The target was a bacterial HicA family toxin of a type II toxin-antitoxin system.

Target sequence: MPRVTADMIIRALKKAGFVKVDQSGSHQKWYNYETEKQTIVPYHRGEIIRPKTFRRILEGAGLSVEDFDRFRGKKK

Starting antibody Fv, with its heavy (H:) and light (L:) chains each numbered sequentially: VH: QVQLVQSGAEVKKPGASVKVSCKASGYTFDVYLIHWVRQAPGQGLEWMGRIVFSRGIAKYAPRLQDRVTMTRDTSTSTVYMELSSLRSEDTAVYYCARGTVFNMKYWGQGTTVTVSS VL: DVVMTQSPLSLPVTLGQPASISCKSSQSVLALFDFYDLNWFQQRPGQSPRRLIYEAKTRSSGVPDRFSGSGSGTDFTLKISRVEAEDVGVYYCMQSRVVPFTFGQGTRLEIK

Predicted complex (target, then binder):
Amino acid sequence: MPRVTADMIIRALKKAGFVKVDQSGSHQKWYNYETEKQTIVPYHRGEIIRPKTFRRILEGAGLSVEDFDRFRGKKK
Amino acid sequence: QVQLVQSGAEVKKPGASVKVSCKASGYTFDVYLIHWVRQAPGQGLEWMGRIVFSRGIAKYAPRLQDRVTMTRDTSTSTVYMELSSLRSEDTAVYYCARGTVFNMKYWGQGTTVTVSS
Amino acid sequence: DVVMTQSPLSLPVTLGQPASISCKSSQSVLALFDFYDLNWFQQRPGQSPRRLIYEAKTRSSGVPDRFSGSGSGTDFTLKISRVEAEDVGVYYCMQSRVVPFTFGQGTRLEIK
Repeated sequence: MPRVTADMIIRALKKAGFVKVDQSGSHQKWYNYETEKQTIVPYHRGEIIRPKTFRRILEGAGLSVEDFDRFRGKKK
Repeated sequence: QVQLVQSGAEVKKPGASVKVSCKASGYTFDVYLIHWVRQAPGQGLEWMGRIVFSRGIAKYAPRLQDRVTMTRDTSTSTVYMELSSLRSEDTAVYYCARGTVFNMKYWGQGTTVTVSS
Repeated sequence: DVVMTQSPLSLPVTLGQPASISCKSSQSVLALFDFYDLNWFQQRPGQSPRRLIYEAKTRSSGVPDRFSGSGSGTDFTLKISRVEAEDVGVYYCMQSRVVPFTFGQGTRLEIK
């Protein structure tokens, strides 16, 4: 299982059409105006996101792990 | 400092339309949403909808969506809420509020709309 | 629609005493993790609403620390540790988890 950081998740969210709409402390709220999905990303530069937290972030965004891999800058 | 200034009071007859403006000043960005909330005399608050100012995308309360339209003019930093087919129960103070998708931090002064025969 | 039920609807309080307002939602307003899309507003007589608390527990900037929010799931509470004269007004909870956003009926706080 690759180590996943908040920046990797944010990159995938941007590619999937999400924009940051709020922040509370280290927690960023991301929203997709077309799908009406929302998710929350705990942002701490360089920290590895725990697997359960990672799954919950993707679930909120309506993204599969395959979607994540495709969106985070997997090669052409 | 953020300010929201609304247009003045309106008196309308049933069946007419009203268009209320909300001009934003003193703010720049990280939050681009304007919500509309109304309050009938002696009553509580009712959320009517929201518009993403930068994108012009609006979401309306289902109960009102056939009669409400929200638009914006980026050149004047102004949002408009138009309510058609007015009824006496639409008599209320109409507030615009700036916030995120999920809340409303800054509120306009309110616009009284009276619908009477 | 998510129904928001406040109690009490009328709350007379002696100046300097604590006050507590309950808000119950007809379904969970959990966004994700322990973040709830539950907000509290104050409306002083003749004024526009003012945000007090967002995300159930976070005080808005400029709100005195005598105001606090708590709760989880469907049960939320706004507390004022020591009521002051300027606290007179109507208090609303609002859920912003599900469109349409819905408010509680309001709780009128008065000094007796």

All structures and binding effects described here, however plausible, were computed rather than measured.

## Variant 1: positions L:33 and L:35

The first variant made two changes in CDR-L1, F to M at position L:33 and F to L at position L:35. Neither phenylalanine had contacts that could be assigned, because the starting design could not be placed reliably on the target.

The variant was a poorer predicted binder than the start, and both changes were dropped. It had traded aromatic rings for nonaromatic hydrophobic side chains, but its placement was also uncertain, so no contact explained the result.

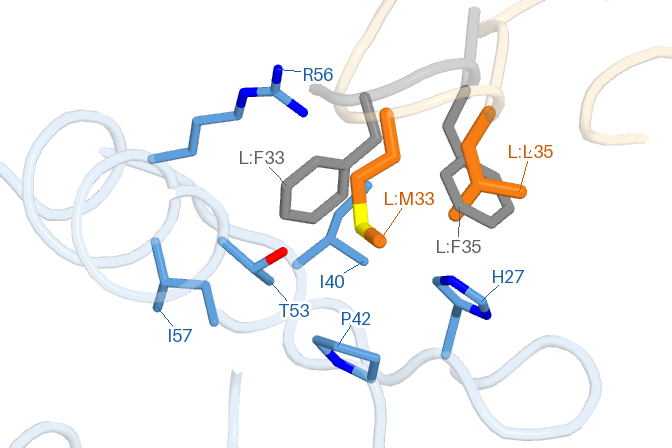
F to M at position L:33 and F to L at position L:35, with old side chains in gray, new ones in orange and target residues, including H27, I40 and I57, in blue. The close-ups each come from a single predicted structure, whose polar contacts are dashed; a bond that most other predictions lack is treated as absent in the text.

## Variant 2: positions H:52 and L:33

V to M at position H:52, in CDR-H2, was paired with F to E at position L:33. The parent was still the starting design, so the old contacts were unknown.

Predicted binding was again poorer, and the start remained the best design so far. No dependable complex emerged, and the effect of the longer methionine could not be separated from that of the new negative charge.

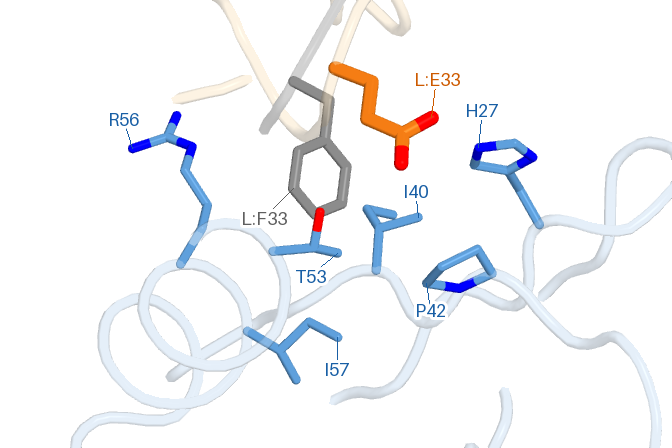
F to E at position L:33, shown with target H27, I40, P42, T53, R56 and I57.

## Variant 3: position L:31

A to V at position L:31 enlarged a small CDR-L1 side chain whose contacts were likewise undefined.

This gave a better predicted binder, which became the best design so far. The antibody now had a credible position on the target, with L:V31 resting against target Q38 and I40. Valine's two extra methyl groups probably filled space that alanine left empty and helped to seat the loop.

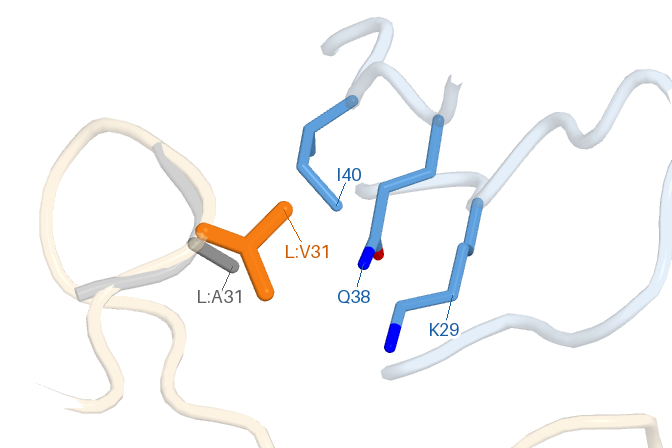
A to V at position L:31, shown with target K29, Q38 and I40.

## Variant 4: position L:30

With L:V31 in place, the next change was L to Y at position L:30. The leucine had made no lasting contact with the target.

The variant was a better predicted binder, and the tyrosine was carried forward. It made no lasting contact at this stage either, so the gain had no evident explanation at the interface.

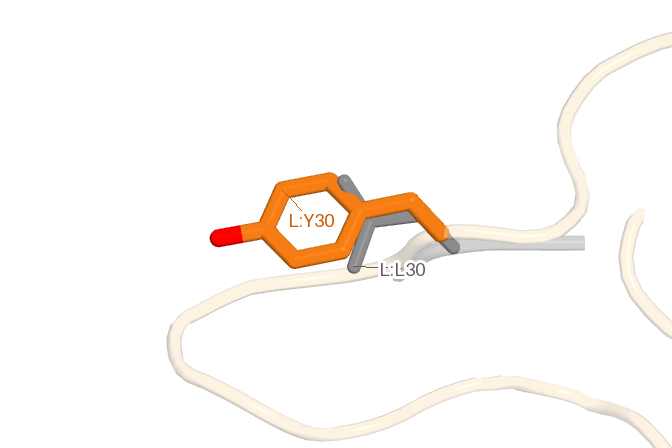
L to Y at position L:30, with no target residue near enough to be drawn.

## Variant 5: position L:37

D to L at position L:37 replaced a charged CDR-L1 side chain with a nonpolar one of similar shape. The aspartate had formed a salt bridge with target K29 and a hydrogen bond to target Q38.

The result was a poorer predicted binder than the best design so far, so the aspartate stayed. Leucine only grazed Q38. Elsewhere, L:F35 gained contact with K29, but H:F102 lost its packing on that lysine, and H:L33 came away from target Y33. The carboxylate probably suited these polar partners and helped to position the rest of the interface.

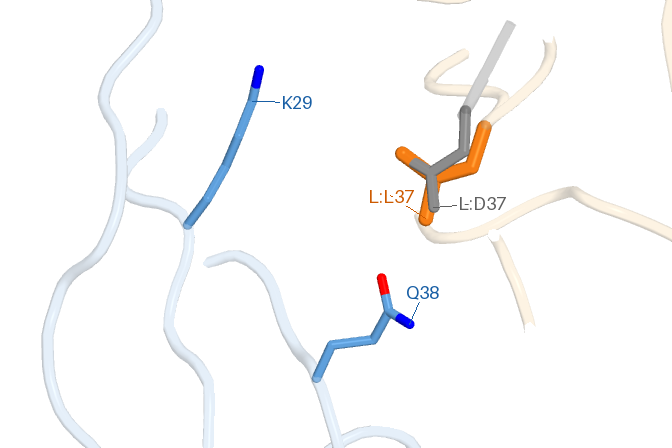
D to L at position L:37, shown with target K29 and Q38.

## Variant 6: position L:32

L to E at position L:32 altered a leucine that had lain against target I40, R56 and I57.

A far poorer predicted binder resulted, and the change was discarded. The antibody could no longer be placed with confidence. Although glutamate might in principle have paired with R56, the cost of burying a charge beside two isoleucines probably outweighed any such attraction.

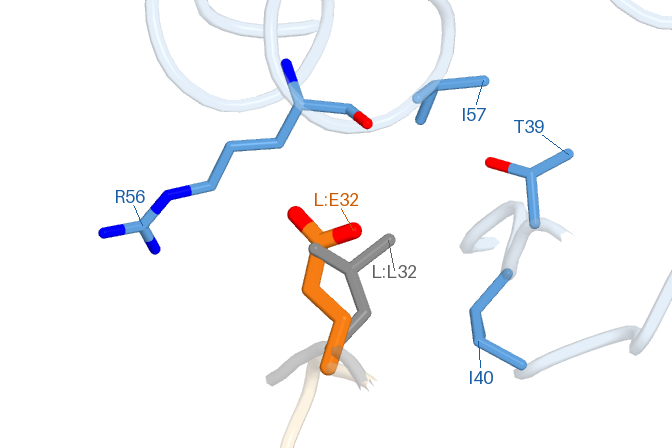
L to E at position L:32, shown with target T39, I40, R56 and I57.

## Variant 7: positions H:55 and H:100

This variant combined R to F at position H:55, in CDR-H2, with T to N at position H:100, in CDR-H3. The arginine had only brushed target Y33, and the threonine had only brushed target V21.

Together the changes made a better predicted binder, and both were kept. H:F55 packed against target Y33, while H:N100 made faint contact with target V21 and D22. Packing between the two aromatic rings was a plausible source of the gain, but neither change was tested alone, so neither could be given the credit.

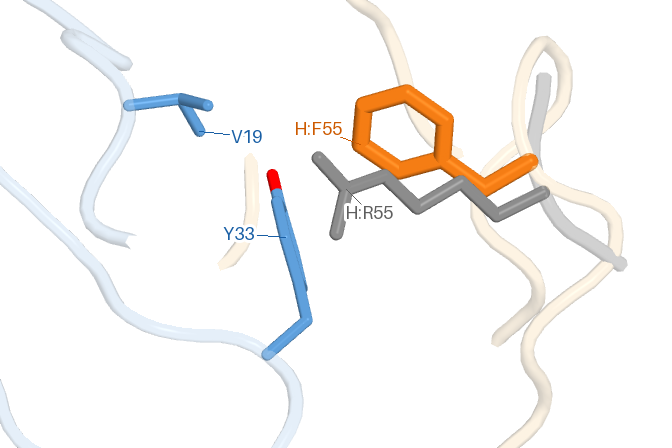
R to F at position H:55, shown with target V19 and Y33.

## Variant 8: position L:31

V to H at position L:31 put an imidazole ring where valine had nestled against target Q38 and I40.

This variant was a far poorer predicted binder, and the valine was retained. No reliable binding arrangement remained. Histidine was probably too bulky or too polar for a site that had favored valine over alanine.

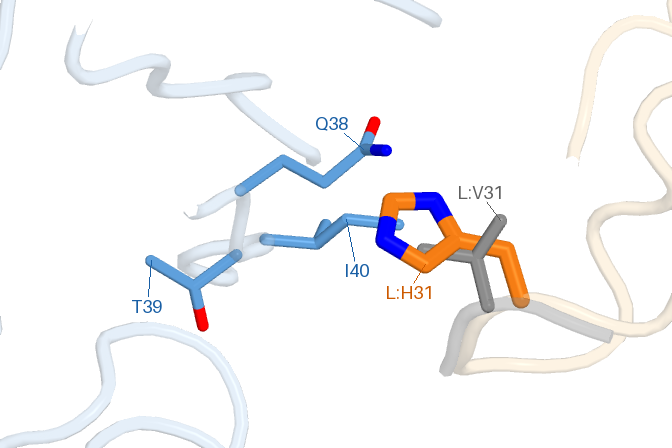
V to H at position L:31, shown with target Q38, T39 and I40.

## Variant 9: position H:33

L to I at position H:33, in CDR-H1, moved the side chain's branch point closer to the backbone. The leucine had packed against target Y33.

Isoleucine made the design a poorer predicted binder and was not adopted. It still packed against the same tyrosine, so the contacts did not account for the loss. Its branching may have fitted the loop less comfortably.

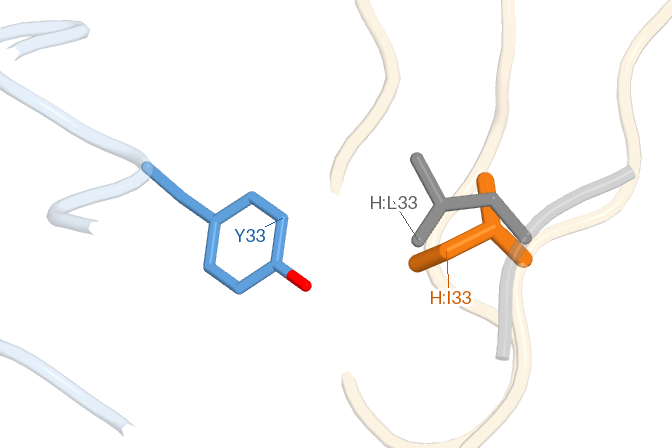
L to I at position H:33, shown with target Y33.

## Variant 10: position L:35

F to I at position L:35 exchanged a ring for a smaller, branched side chain. The phenylalanine had spanned target S24, H27 and I40.

The variant ranked as a poorer predicted binder, leaving the best design so far unchanged. Isoleucine reached only I40, and nearby L:L32 lost its contact with target I57. Hydrophobicity alone was apparently not enough here, and the breadth of the ring probably mattered.

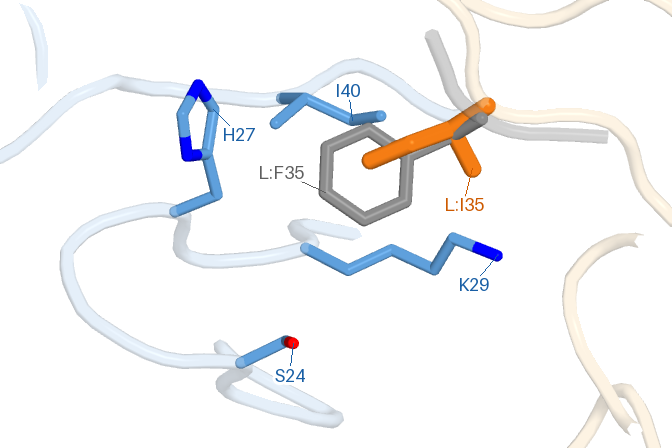
F to I at position L:35, shown with target S24, H27, K29 and I40.

## Variant 11: position L:33

F to S at position L:33 introduced a small polar side chain. In the best design so far, the phenylalanine had covered target H27, I40, P42, T53 and I57.

Serine produced a far poorer predicted binder and was rejected. The complex lost its well-defined arrangement, most likely because serine could not cover this broad, largely nonpolar patch. Variants 1 and 2 had also fared worse without this ring, although each carried a second change.

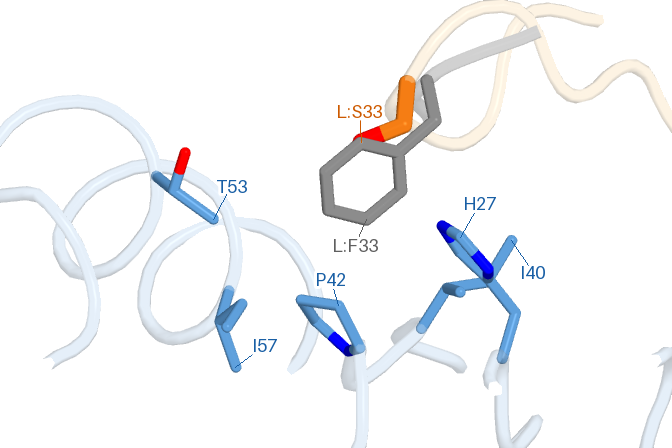
F to S at position L:33, shown with target H27, I40, P42, T53 and I57.

## Variant 12: position L:97

R to K at position L:97, in CDR-L3, kept the positive charge on a different end group. The arginine had made only glancing contact with target Q38.

The variant was a comparable predicted binder, and the arginine stayed. Lysine touched Q38 just as lightly, which suggested that the guanidinium group had contributed little.

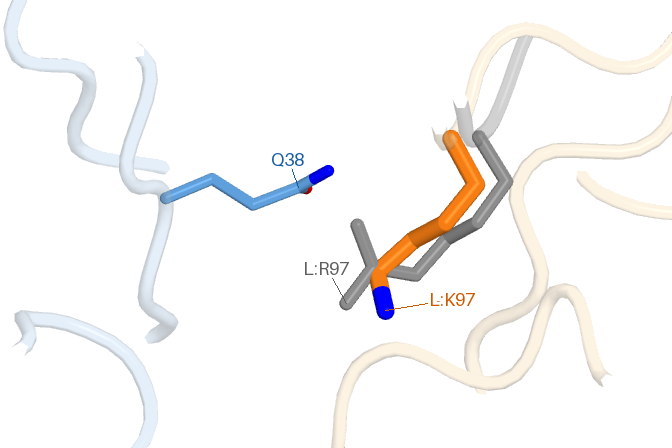
R to K at position L:97, shown with target Q38.

## Variant 13: position L:97

R to H at position L:97 replaced the same arginine, at the fringe of target Q38, with a shorter and mostly neutral residue.

Predicted binding was again essentially unchanged, and the change was not kept. Histidine also just skimmed Q38. With so little contact, neither length nor charge seemed to matter much among the residues tried.

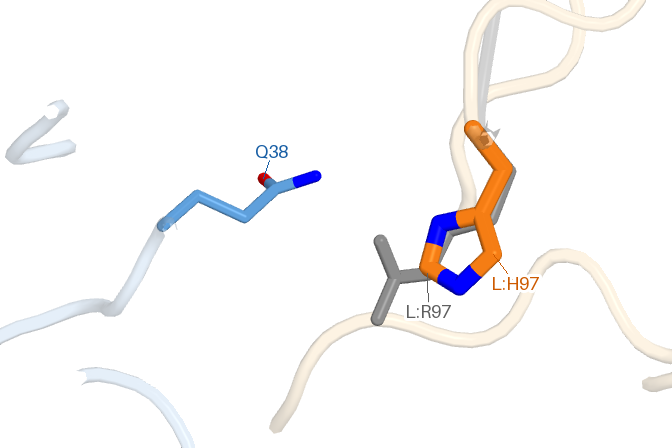
R to H at position L:97, shown with target Q38.

## Variant 14: position L:31

V to N at position L:31 substituted an amide of roughly similar size for the valine that sat on target Q38 and I40.

The outcome was a far poorer predicted binder, so valine remained. As with histidine, the antibody had no trustworthy placement. Because asparagine is fairly small, bulk alone was unlikely to explain both losses, and the site appeared to need a compact nonpolar group.

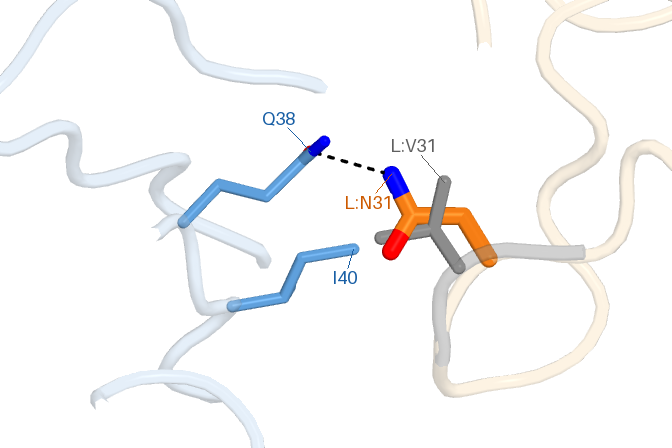
V to N at position L:31, shown with target Q38 and I40.

## Variant 15: position H:33

L to D at position H:33 placed a carboxylate where leucine had leaned on target Y33.

This made a far better predicted binder, and the change was kept. H:D33 preserved the packing against target Y33 and added a hydrogen bond to it. In addition, H:R50 now packed against that tyrosine, and H:F55 reached target V19. Aspartate branches at the same carbon as leucine but can accept a hydrogen bond, which neither leucine nor isoleucine side chains can do. That bond probably helped to settle the tyrosine among the heavy-chain loops.

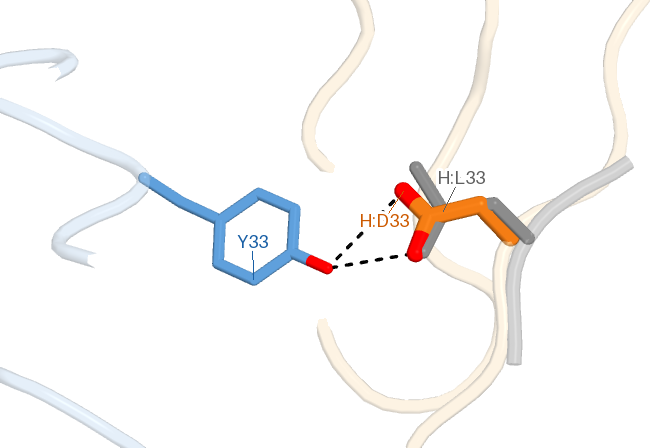
L to D at position H:33, shown with target Y33.

## The final design

Variant 15 was the best design overall and a far better predicted binder than the start. It carried L to Y at position L:30, A to V at position L:31, L to D at position H:33, R to F at position H:55 and T to N at position H:100.

Final sequence: VH: QVQLVQSGAEVKKPGASVKVSCKASGYTFDVYDIHWVRQAPGQGLEWMGRIVFSFGIAKYAPRLQDRVTMTRDTSTSTVYMELSSLRSEDTAVYYCARGNVFNMKYWGQGTTVTVSS VL: DVVMTQSPLSLPVTLGQPASISCKSSQSVYVLFDFYDLNWFQQRPGQSPRRLIYEAKTRSSGVPDRFSGSGSGTDFTLKISRVEAEDVGVYYCMQSRVVPFTFGQGTRLEIK

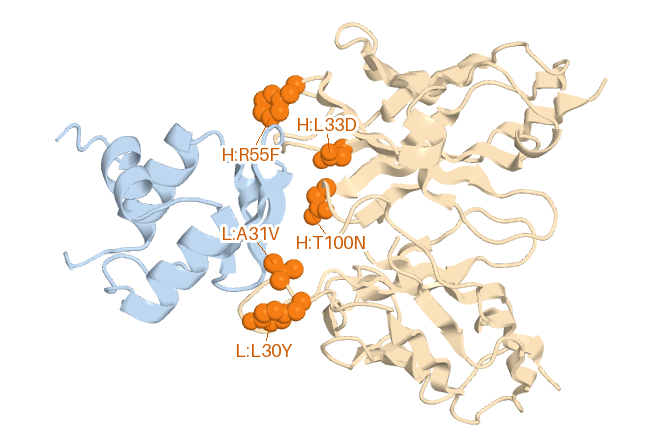
The whole final complex, with the target in pale blue, the binder in pale orange and side chains that differ from the start as orange spheres.

## What the predictions favored

The predictions favored a hydrophobic stretch of CDR-L1 centered on target I40. It called for a compact nonpolar residue at L:31, a nonpolar one such as leucine at L:32, and aromatic rings at L:33 and L:35 to cover the surface out to target S24, H27, P42 and I57.

A second cluster surrounded target Y33. H:D33 supplied a short hydrogen-bonding side chain, while H:R50, H:V52, H:F55, H:I57 and H:V101 packed around the tyrosine. H:F102 lay on target K29, Y31 and Q38.

Polar contacts completed the modelled interface. Hydrogen bonds joined L:D37 to target Q38, H:R50 to target Y31, H:N100 to target D22 and, in the final complex, L:Y30 to target R56. H:K59 formed a salt bridge with target E36. Target K29, earlier paired with L:D37, formed its final salt bridge with L:E55, which also lay near the like charge of target D22. Several of these positions were never varied alone, so their individual worth remained unknown, while L:97 tolerated both replacements tried.

The changes to avoid were polar or charged residues at L:31 through L:33, loss of the ring at L:35, leucine in place of the aspartate at L:37, and isoleucine at H:33. Replacing leucine with an acid greatly weakened predicted binding at L:32 and greatly strengthened it at H:33, so the predictions favored a carboxylate where it had a hydrogen-bond partner and nonpolar side chains over the target's hydrophobic patch.